Swapping residues in a nanobody against a LuxR family regulator

The target, a LuxR family transcriptional regulator from Bacillota, or possibly one domain of it: MNDRQKQLKEEYKQTKLPMGIVMIKNINENKCSLVATGNVKGTINKIGFELELGGHKNKELQKAYNDNGKDSFVIEVLDILEYEENKDDYKDELLLLKEIWAEKLRTEQGAEFY

The starting nanobody: QVQLVESGGGLVQAGGSLRLSCTASGRTSGIYFMAWFRQAPGKEREFLATVNVGNGNTYYMDSVKGRFTISRDKGKNTVYLQMDSLKPEDTAVYYCTAVVRGGSFKIYWGQGTQVTVSS

Here is the predicted structure of the unmutated complex.
Amino acid sequence: MNDRQKQLKEEYKQTKLPMGIVMIKNINENKCSLVATGNVKGTINKIGFELELGGHKNKELQKAYNDNGKDSFVIEVLDILEYEENKDDYKDELLLLKEIWAEKLRTEQGAEFY
Amino acid sequence: QVQLVESGGGLVQAGGSLRLSCTASGRTSGIYFMAWFRQAPGKEREFLATVNVGNGNTYYMDSVKGRFTISRDKGKNTVYLQMDSLKPEDTAVYYCTAVVRGGSFKIYWGQGTQVTVSS
Repeated sequence: MNDRQKQLKEEYKQTKLPMGIVMIKNINENKCSLVATGNVKGTINKIGFELELGGHKNKELQKAYNDNGKDSFVIEVLDILEYEENKDDYKDELLLLKEIWAEKLRTEQGAEFY
Repeated sequence: QVQLVESGGGLVQAGGSLRLSCTASGRTSGIYFMAWFRQAPGKEREFLATVNVGNGNTYYMDSVKGRFTISRDKGKNTVYLQMDSLKPEDTAVYYCTAVVRGGSFKIYWGQGTQVTVSS
């Protein structure tokens, strides 16, 4: 690994992770769960493993996953929240974004929530 | 690109009422939602209510449902929070937010207005 490759790896390690809203959707029932997160990619992977192993903390979602099967569910990025200069904490913004998406899905698509 | 100014805060007796205003300026045409938060001393900031500025749909947290009403000016640049039956527990700095629609959502915050409810 040359010096340029080492530098690119260090820059990658210091890159801010994409943050936003992840949606777990049951495509057969128009029903979903939303998760606000500082790391959308890591969260998708974590939820996928938890549901497969039976250890996901939302018990209603876990039961639906077990009953209807993996092919009834999609886990995807719903939205990305952009970082701002000189700001490190986005807890309130992520919460607001999650509530806005819940209202939008409820009113525009008739979605229900686990 | 959007500036928010809250007003209408102040001192009020328990059981009283207060109406907060939040006026947006700048590039306001993309505002999709406006919302109210509050932060009491030593506590985390708390979401209260939101309104879709296009269709007028509102949502309230249970803690304020029935006592607080969010509404908007028909010009869509100003939102209000009518606060009735105020309690000392409602003492906080109240913040307005605006959510602007673009490629992704952007969220802007006001500087806040103090509400103090005395017994």

The site is mostly helical, running from the target's Lys91 to Glu108, with hydrophobic Leu96, Leu97, Ile100 and Trp101 set among charged residues. Beside it lie a strand, Asp79 to Leu81, and a loop that includes Glu82. The nanobody meets this surface with its CDRs and part of its framework, and is numbered sequentially, not by an antibody scheme.

All structures and binding outcomes here are computed, and none is measured. Each mutant is built on and compared with the reference, the best design so far, which is initially the starting nanobody.

The first mutant pairs N57I with S104Y, and predicted binding is essentially unchanged. In CDR2, Asn57 only grazes the target's Glu103 and Thr107, whereas Ile57 rests on Thr107. In CDR3, Ser104 hydrogen-bonds to the target's Glu82, and Tyr104 instead packs against Ile80 and Glu82. The added packing may offset the lost bond. Neither swap is kept.

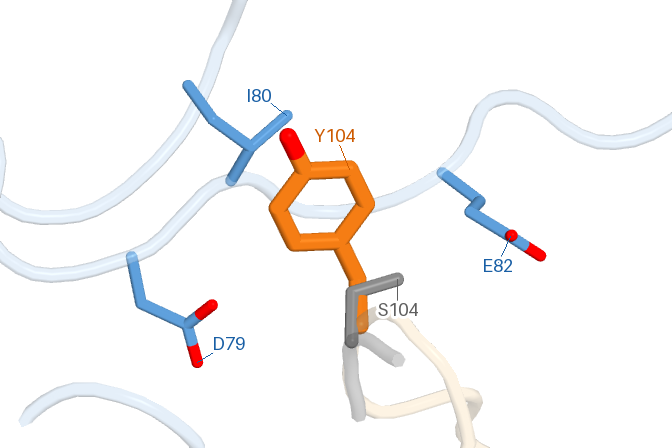
S104Y beside the target's Asp79, Ile80 and Glu82, with the old side chain gray, the new one orange and target residues blue. Here and below, any dashes link polar atoms that lie close in one sampled model; a bond that most other predictions lack is treated as absent in the text.

A35M with F105H is predicted to be severely damaging. In the reference, Ala35 of CDR1 sits against the target's Leu96, and Phe105 of CDR3 lies on Leu97 and Trp101. The mutant has no reliable modelled pose. Methionine may crowd a space that fits alanine, but its effect cannot be separated from the histidine's.

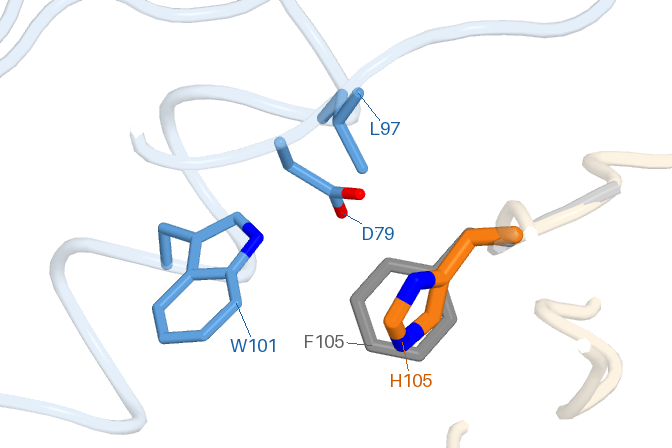
F105H with the target's Asp79, Leu97 and Trp101.

R101K is predicted to be tolerated. Arg101 of CDR3 lies near the target's Lys104, a like charge, while Lys101 holds no steady contact. The swap leaves the positive charge in place and adds no interaction, so the reference stays.

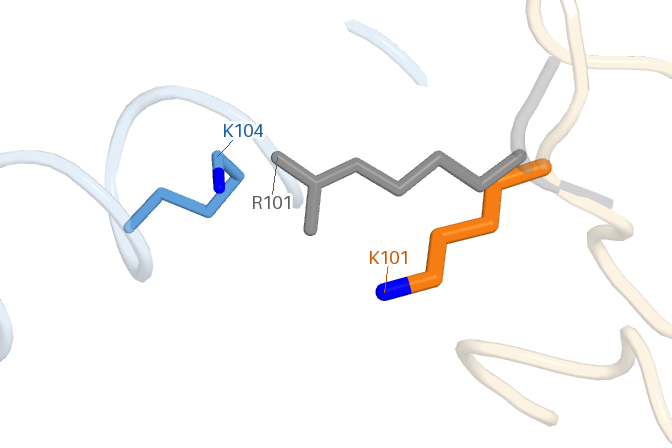
R101K and the target's Lys104.

S29D with Y59H gives a predicted gain. Position 29 in CDR1 has no lasting target contact as either serine or aspartate. In CDR2, Tyr59 packs against the target's Glu99, and His59 hydrogen-bonds to it. A donor suits a carboxylate, but neither swap is tested alone, so the credit stays unassigned. Both enter the reference.

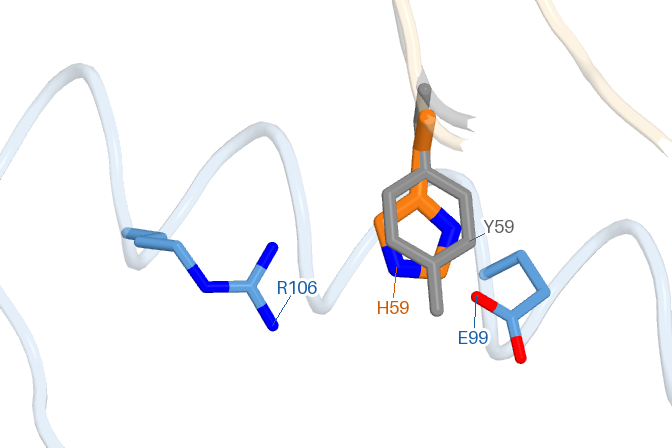
Y59H near the target's Glu99 and Arg106.

With V99F and S104N, the nanobody is predicted to bind far worse. Val99 of CDR3 normally nestles against the target's Leu96 and Ile100, while Ser104 touches and hydrogen-bonds to Glu82. No dependable pose emerges. A phenyl ring may be too large for the valine's place against the helix, though the asparagine could contribute.

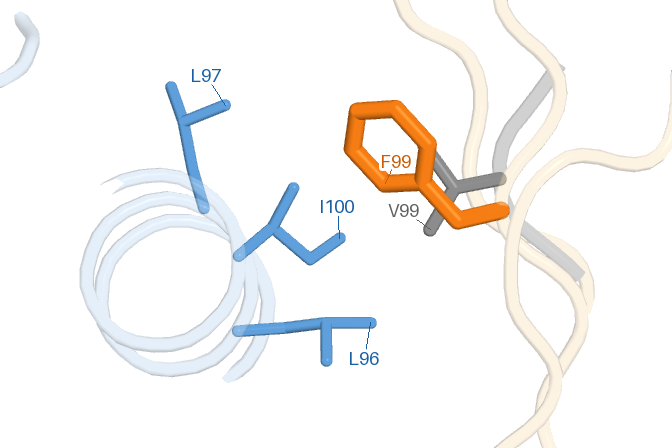
V99F with the target's Leu96, Leu97 and Ile100.

N55L with V99D brings a large predicted loss, and the mutant cannot be placed with confidence. Asn55 of CDR2 only brushes the target's Glu103, whereas aspartate at 99 would put a charge against Leu96 and Ile100. Together with the preceding mutant, this suggests that position 99 needs a compact, nonpolar side chain.

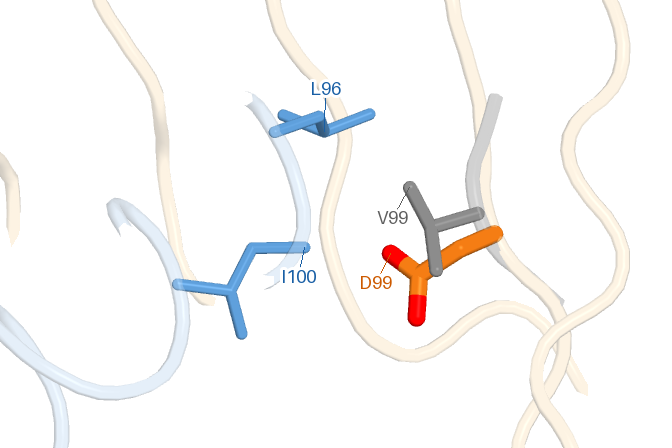
V99D next to the target's Leu96 and Ile100.

S104Y returns alongside I107E, and predicted binding is sharply reduced. The reference's Ser104 bonds to the target's Glu82, and its Ile107, in CDR3, packs on Glu93 and Leu96. The mutant's pose is uncertain. Tyr104 is tolerated in an earlier pairing, so suspicion falls on the glutamate, which would replace hydrophobic packing with a negative charge beside the target's Glu93.

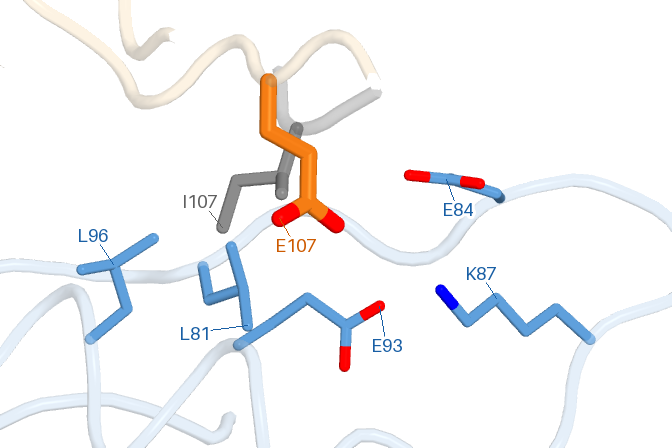
I107E among the target's Leu81, Glu84, Lys87, Glu93 and Leu96.

The mutant carrying Y32I and T97Y is predicted to bind much worse. Tyr32 of CDR1 leans on the target's Ile100, and Thr97, at the base of CDR3, just reaches Leu96. With no trustworthy pose, the loss could reflect the missing ring at 32, crowding at 97, or both.

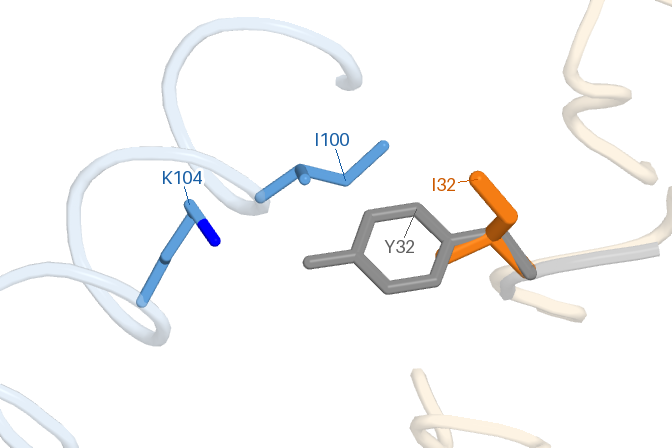
Y32I, laid onto the earlier design's pose, with the target's Ile100 and Lys104.

F33K is predicted to be damaging. Phe33 of CDR1 covers the target's Ile100 and Glu103. Lys33 still touches Ile100 and forms a salt bridge with Glu103, but the binder's Asn57 loses a hydrogen bond to that glutamate. The binder's Phe47 and Phe105 gain packing on Leu96 and Trp101, respectively. An exposed salt bridge seems a poor exchange for an aromatic ring over a hydrophobic residue.

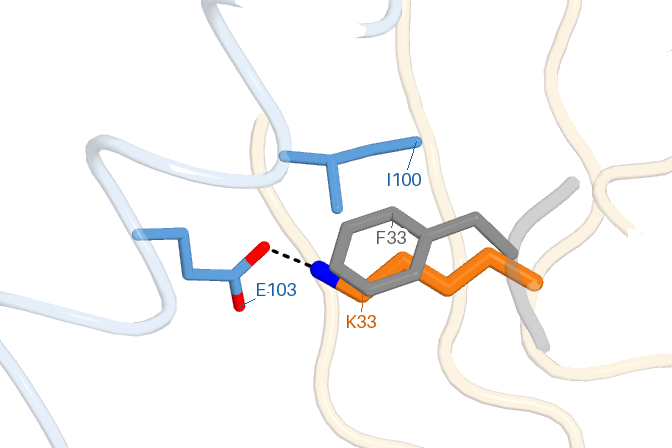
F33K facing the target's Ile100 and Glu103.

T97N with S104G leaves predicted binding about level. Asn97 skims the target's Leu96 as threonine does, and Gly104 bonds to Glu82 through its backbone. The binder's Phe105 gains backbone hydrogen bonds with Ile80 and Glu82, and its Phe47 reaches Leu96. Against that, the binder's Phe33 and Asn57 lose hold of Glu103, and its Ile107 leaves Leu96. The changes appear to cancel, and neither swap is kept.

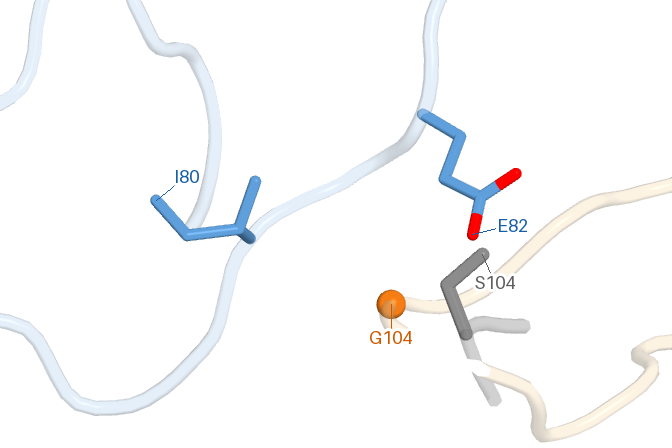
S104G beside the target's Ile80 and Glu82.

F105D yields a large predicted gain. Phe105 packs on the target's Leu97. Asp105 keeps that contact and pairs its backbone with Ile80 and Glu82, despite lying near the like charge of Asp79. Elsewhere, the binder's Phe33 shifts from Glu103 to Lys104, its Phe47 meets Leu96, its Arg101 packs on Trp101, and its Asn57 loses the bond to Glu103.

A smaller side chain may let CDR3 settle against the target's strand. Similar backbone bonds appear in the preceding mutant without benefit, however, so they are not a full explanation. This mutant becomes the reference.

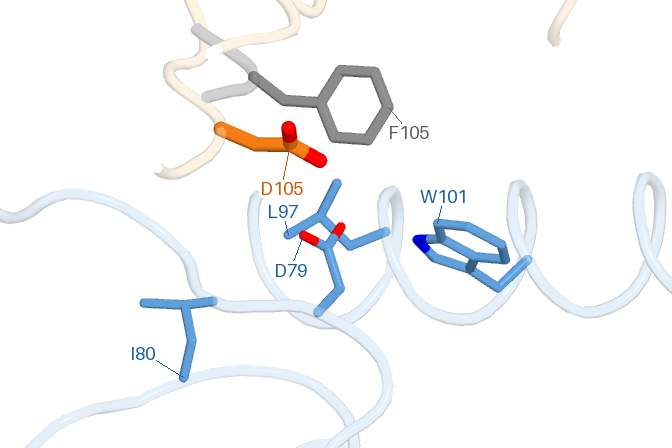
F105D with the target's Asp79, Ile80, Leu97 and Trp101.

A35F with D105G is predicted to be highly damaging, and no convincing pose is found. Phenylalanine adds bulk where Ala35 meets the target's Leu96. Glycine could still make the backbone bonds of Asp105, but it has no side chain to lay on Leu97 and may loosen the loop. Either swap could be responsible.

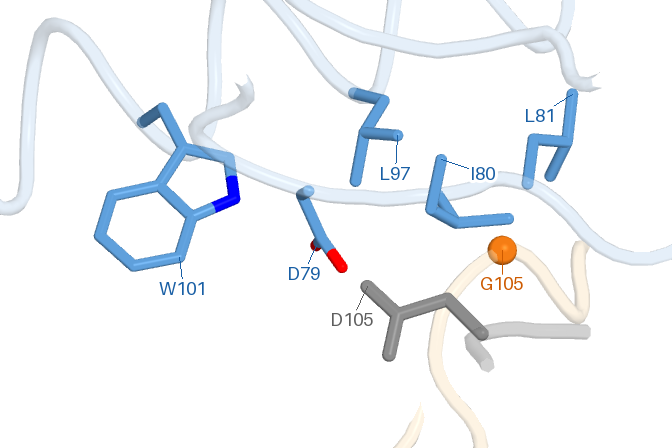
D105G with the target's Asp79, Ile80, Leu81, Leu97 and Trp101.

For Y32V with A35W, predicted binding drops steeply and the pose is again unresolved. The reference's Tyr32 only lightly touches the target's Asp79, Leu97, Ile100, Trp101 and Lys104, while its Ala35 packs on Leu96. Every enlargement at 35 has accompanied a large loss, which suggests a tight space, although each comes with another swap.

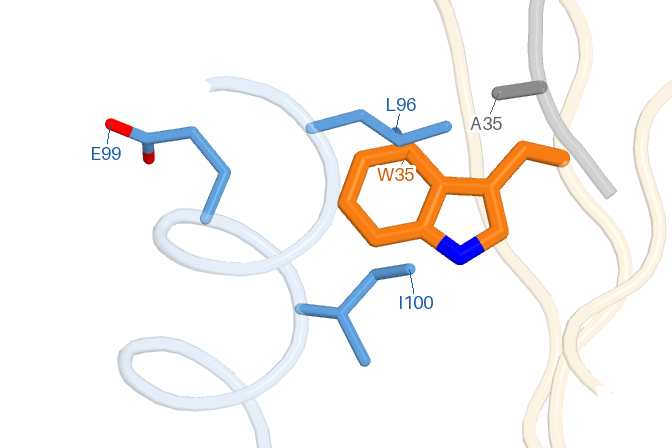
A35W near the target's Leu96, Glu99 and Ile100.

Y32W with D105V is predicted to be advantageous. Trp32 turns the tyrosine's glancing contacts into packing on the target's Ile100, Trp101 and Lys104. Val105 keeps the backbone bonds to Ile80 and Glu82, removes the negative charge near Asp79, and packs on Leu81 as well as Leu97. The binder's Ser104 regains its bond to Glu82, while its Phe33 leaves Lys104 and its Ile107 leaves Leu97. Both swaps plausibly suit this hydrophobic patch, and their shares are unknown. The pair is carried into the reference.

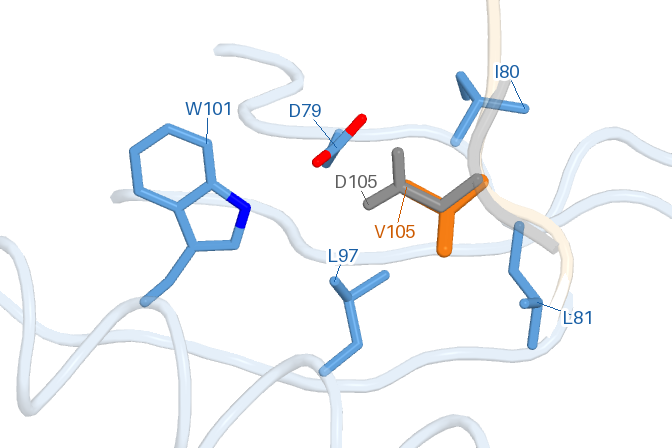
D105V with the target's Asp79, Ile80, Leu81, Leu97 and Trp101.

F33Y with M34R makes little predicted difference. Tyr33 preserves the ring's packing on the target's Ile100 and adds a hydrogen bond to Glu103, perhaps worth little where water competes for it. Position 34 of CDR1 has no stable target contact before or after. The reference stands.

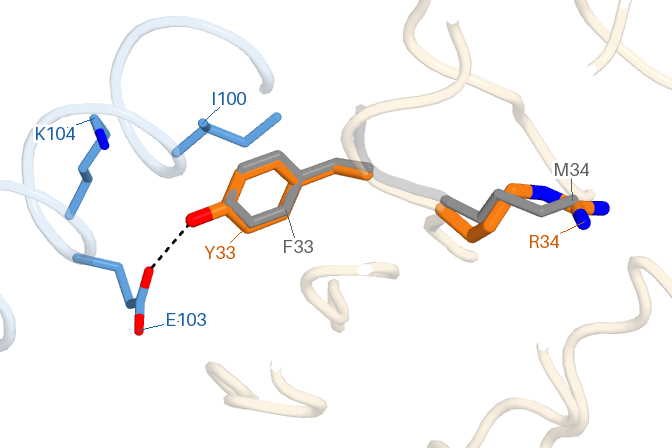
F33Y and M34R with the target's Ile100, Glu103 and Lys104.

H59Y with S104T is predicted to be tolerated. Like His59, Tyr59 hydrogen-bonds to the target's Glu99 and packs on Glu103, and it also rests on Glu99. Thr104 retains the serine's bond to Glu82 and contact with Ile80 but no longer packs on Glu82, while the binder's Val105 gains contact with Asp79. Both new residues can do much the same job as the old, and neither is adopted.

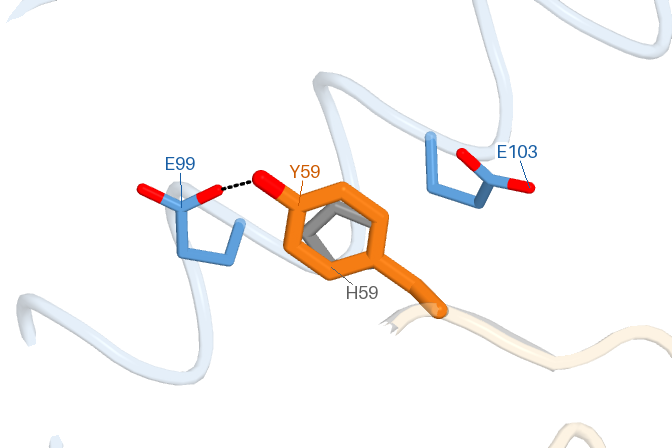
H59Y against the target's Glu99 and Glu103.

N52V produces a predicted loss. Asn52 of CDR2 is at the edge of contact with the target's Glu108, and Val52 has no steady partner. So faint a contact hardly explains the result, and the asparagine may instead help shape its own loop.

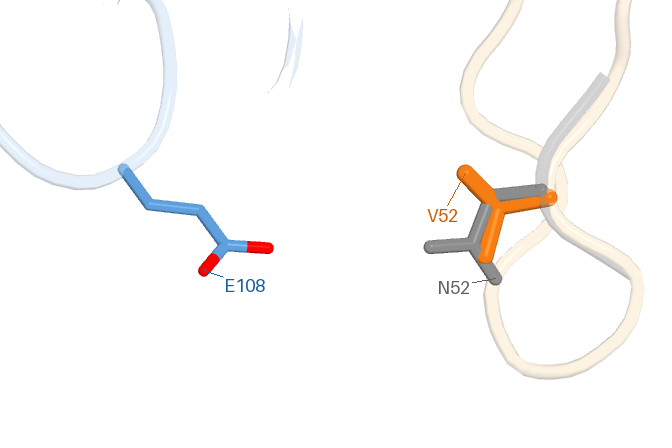
N52V and the target's Glu108.

With N57R, predicted binding is about the same. Asn57 grazes the target's Thr107, and Arg57 packs against it. As with isoleucine earlier, extra contact at this rim brings no evident benefit, and the swap is not kept.

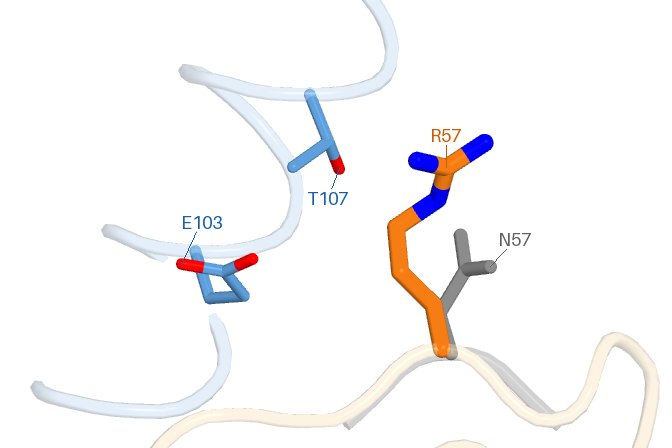
N57R near the target's Glu103 and Thr107.

The best design is the reference set by Y32W and D105V. It differs from the start by S29D, Y32W, Y59H and F105V, has a confidently modelled interface, and is predicted to bind far better.

Its sequence: QVQLVESGGGLVQAGGSLRLSCTASGRTDGIWFMAWFRQAPGKEREFLATVNVGNGNTHYMDSVKGRFTISRDKGKNTVYLQMDSLKPEDTAVYYCTAVVRGGSVKIYWGQGTQVTVSS

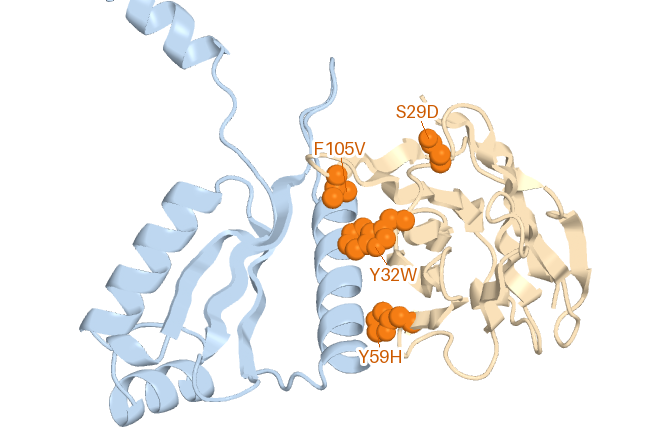
The final complex, with the target pale blue, the binder pale orange and side chains that differ from the start as orange spheres.

Against this target, the predictions favor close hydrophobic cover of the helix. That means aromatic rings at binder positions 32 and 33 over the target's Ile100, with Trp32 also reaching Trp101 and Lys104, and compact Ala35, Val99 and Ile107 around the target's Leu96. At binder position 105 they favor a modest side chain such as valine, lying on the target's Leu81 and Leu97 while the backbone pairs with Ile80 and Glu82.

The framework, never varied, also carries the modelled interface. Its Phe37, Phe47 and Trp109 pack along the helix, and its Glu44 and Arg45 form salt bridges with the target's Lys91 and Asp92. In the final model the binder's Arg101 pairs with the target's Asp79, and histidine or tyrosine at 59 can bond to Glu99. Binder positions 57 and 104 accept varied side chains, while Asn52 is better retained.

The predictions disfavor lysine in place of the ring at 33 and valine at 52. On the less certain evidence of paired swaps, they also argue against bulk at 35, 97 or 99, acidic residues at 99 or 107, smaller aliphatic residues at 32, and glycine or histidine at 105.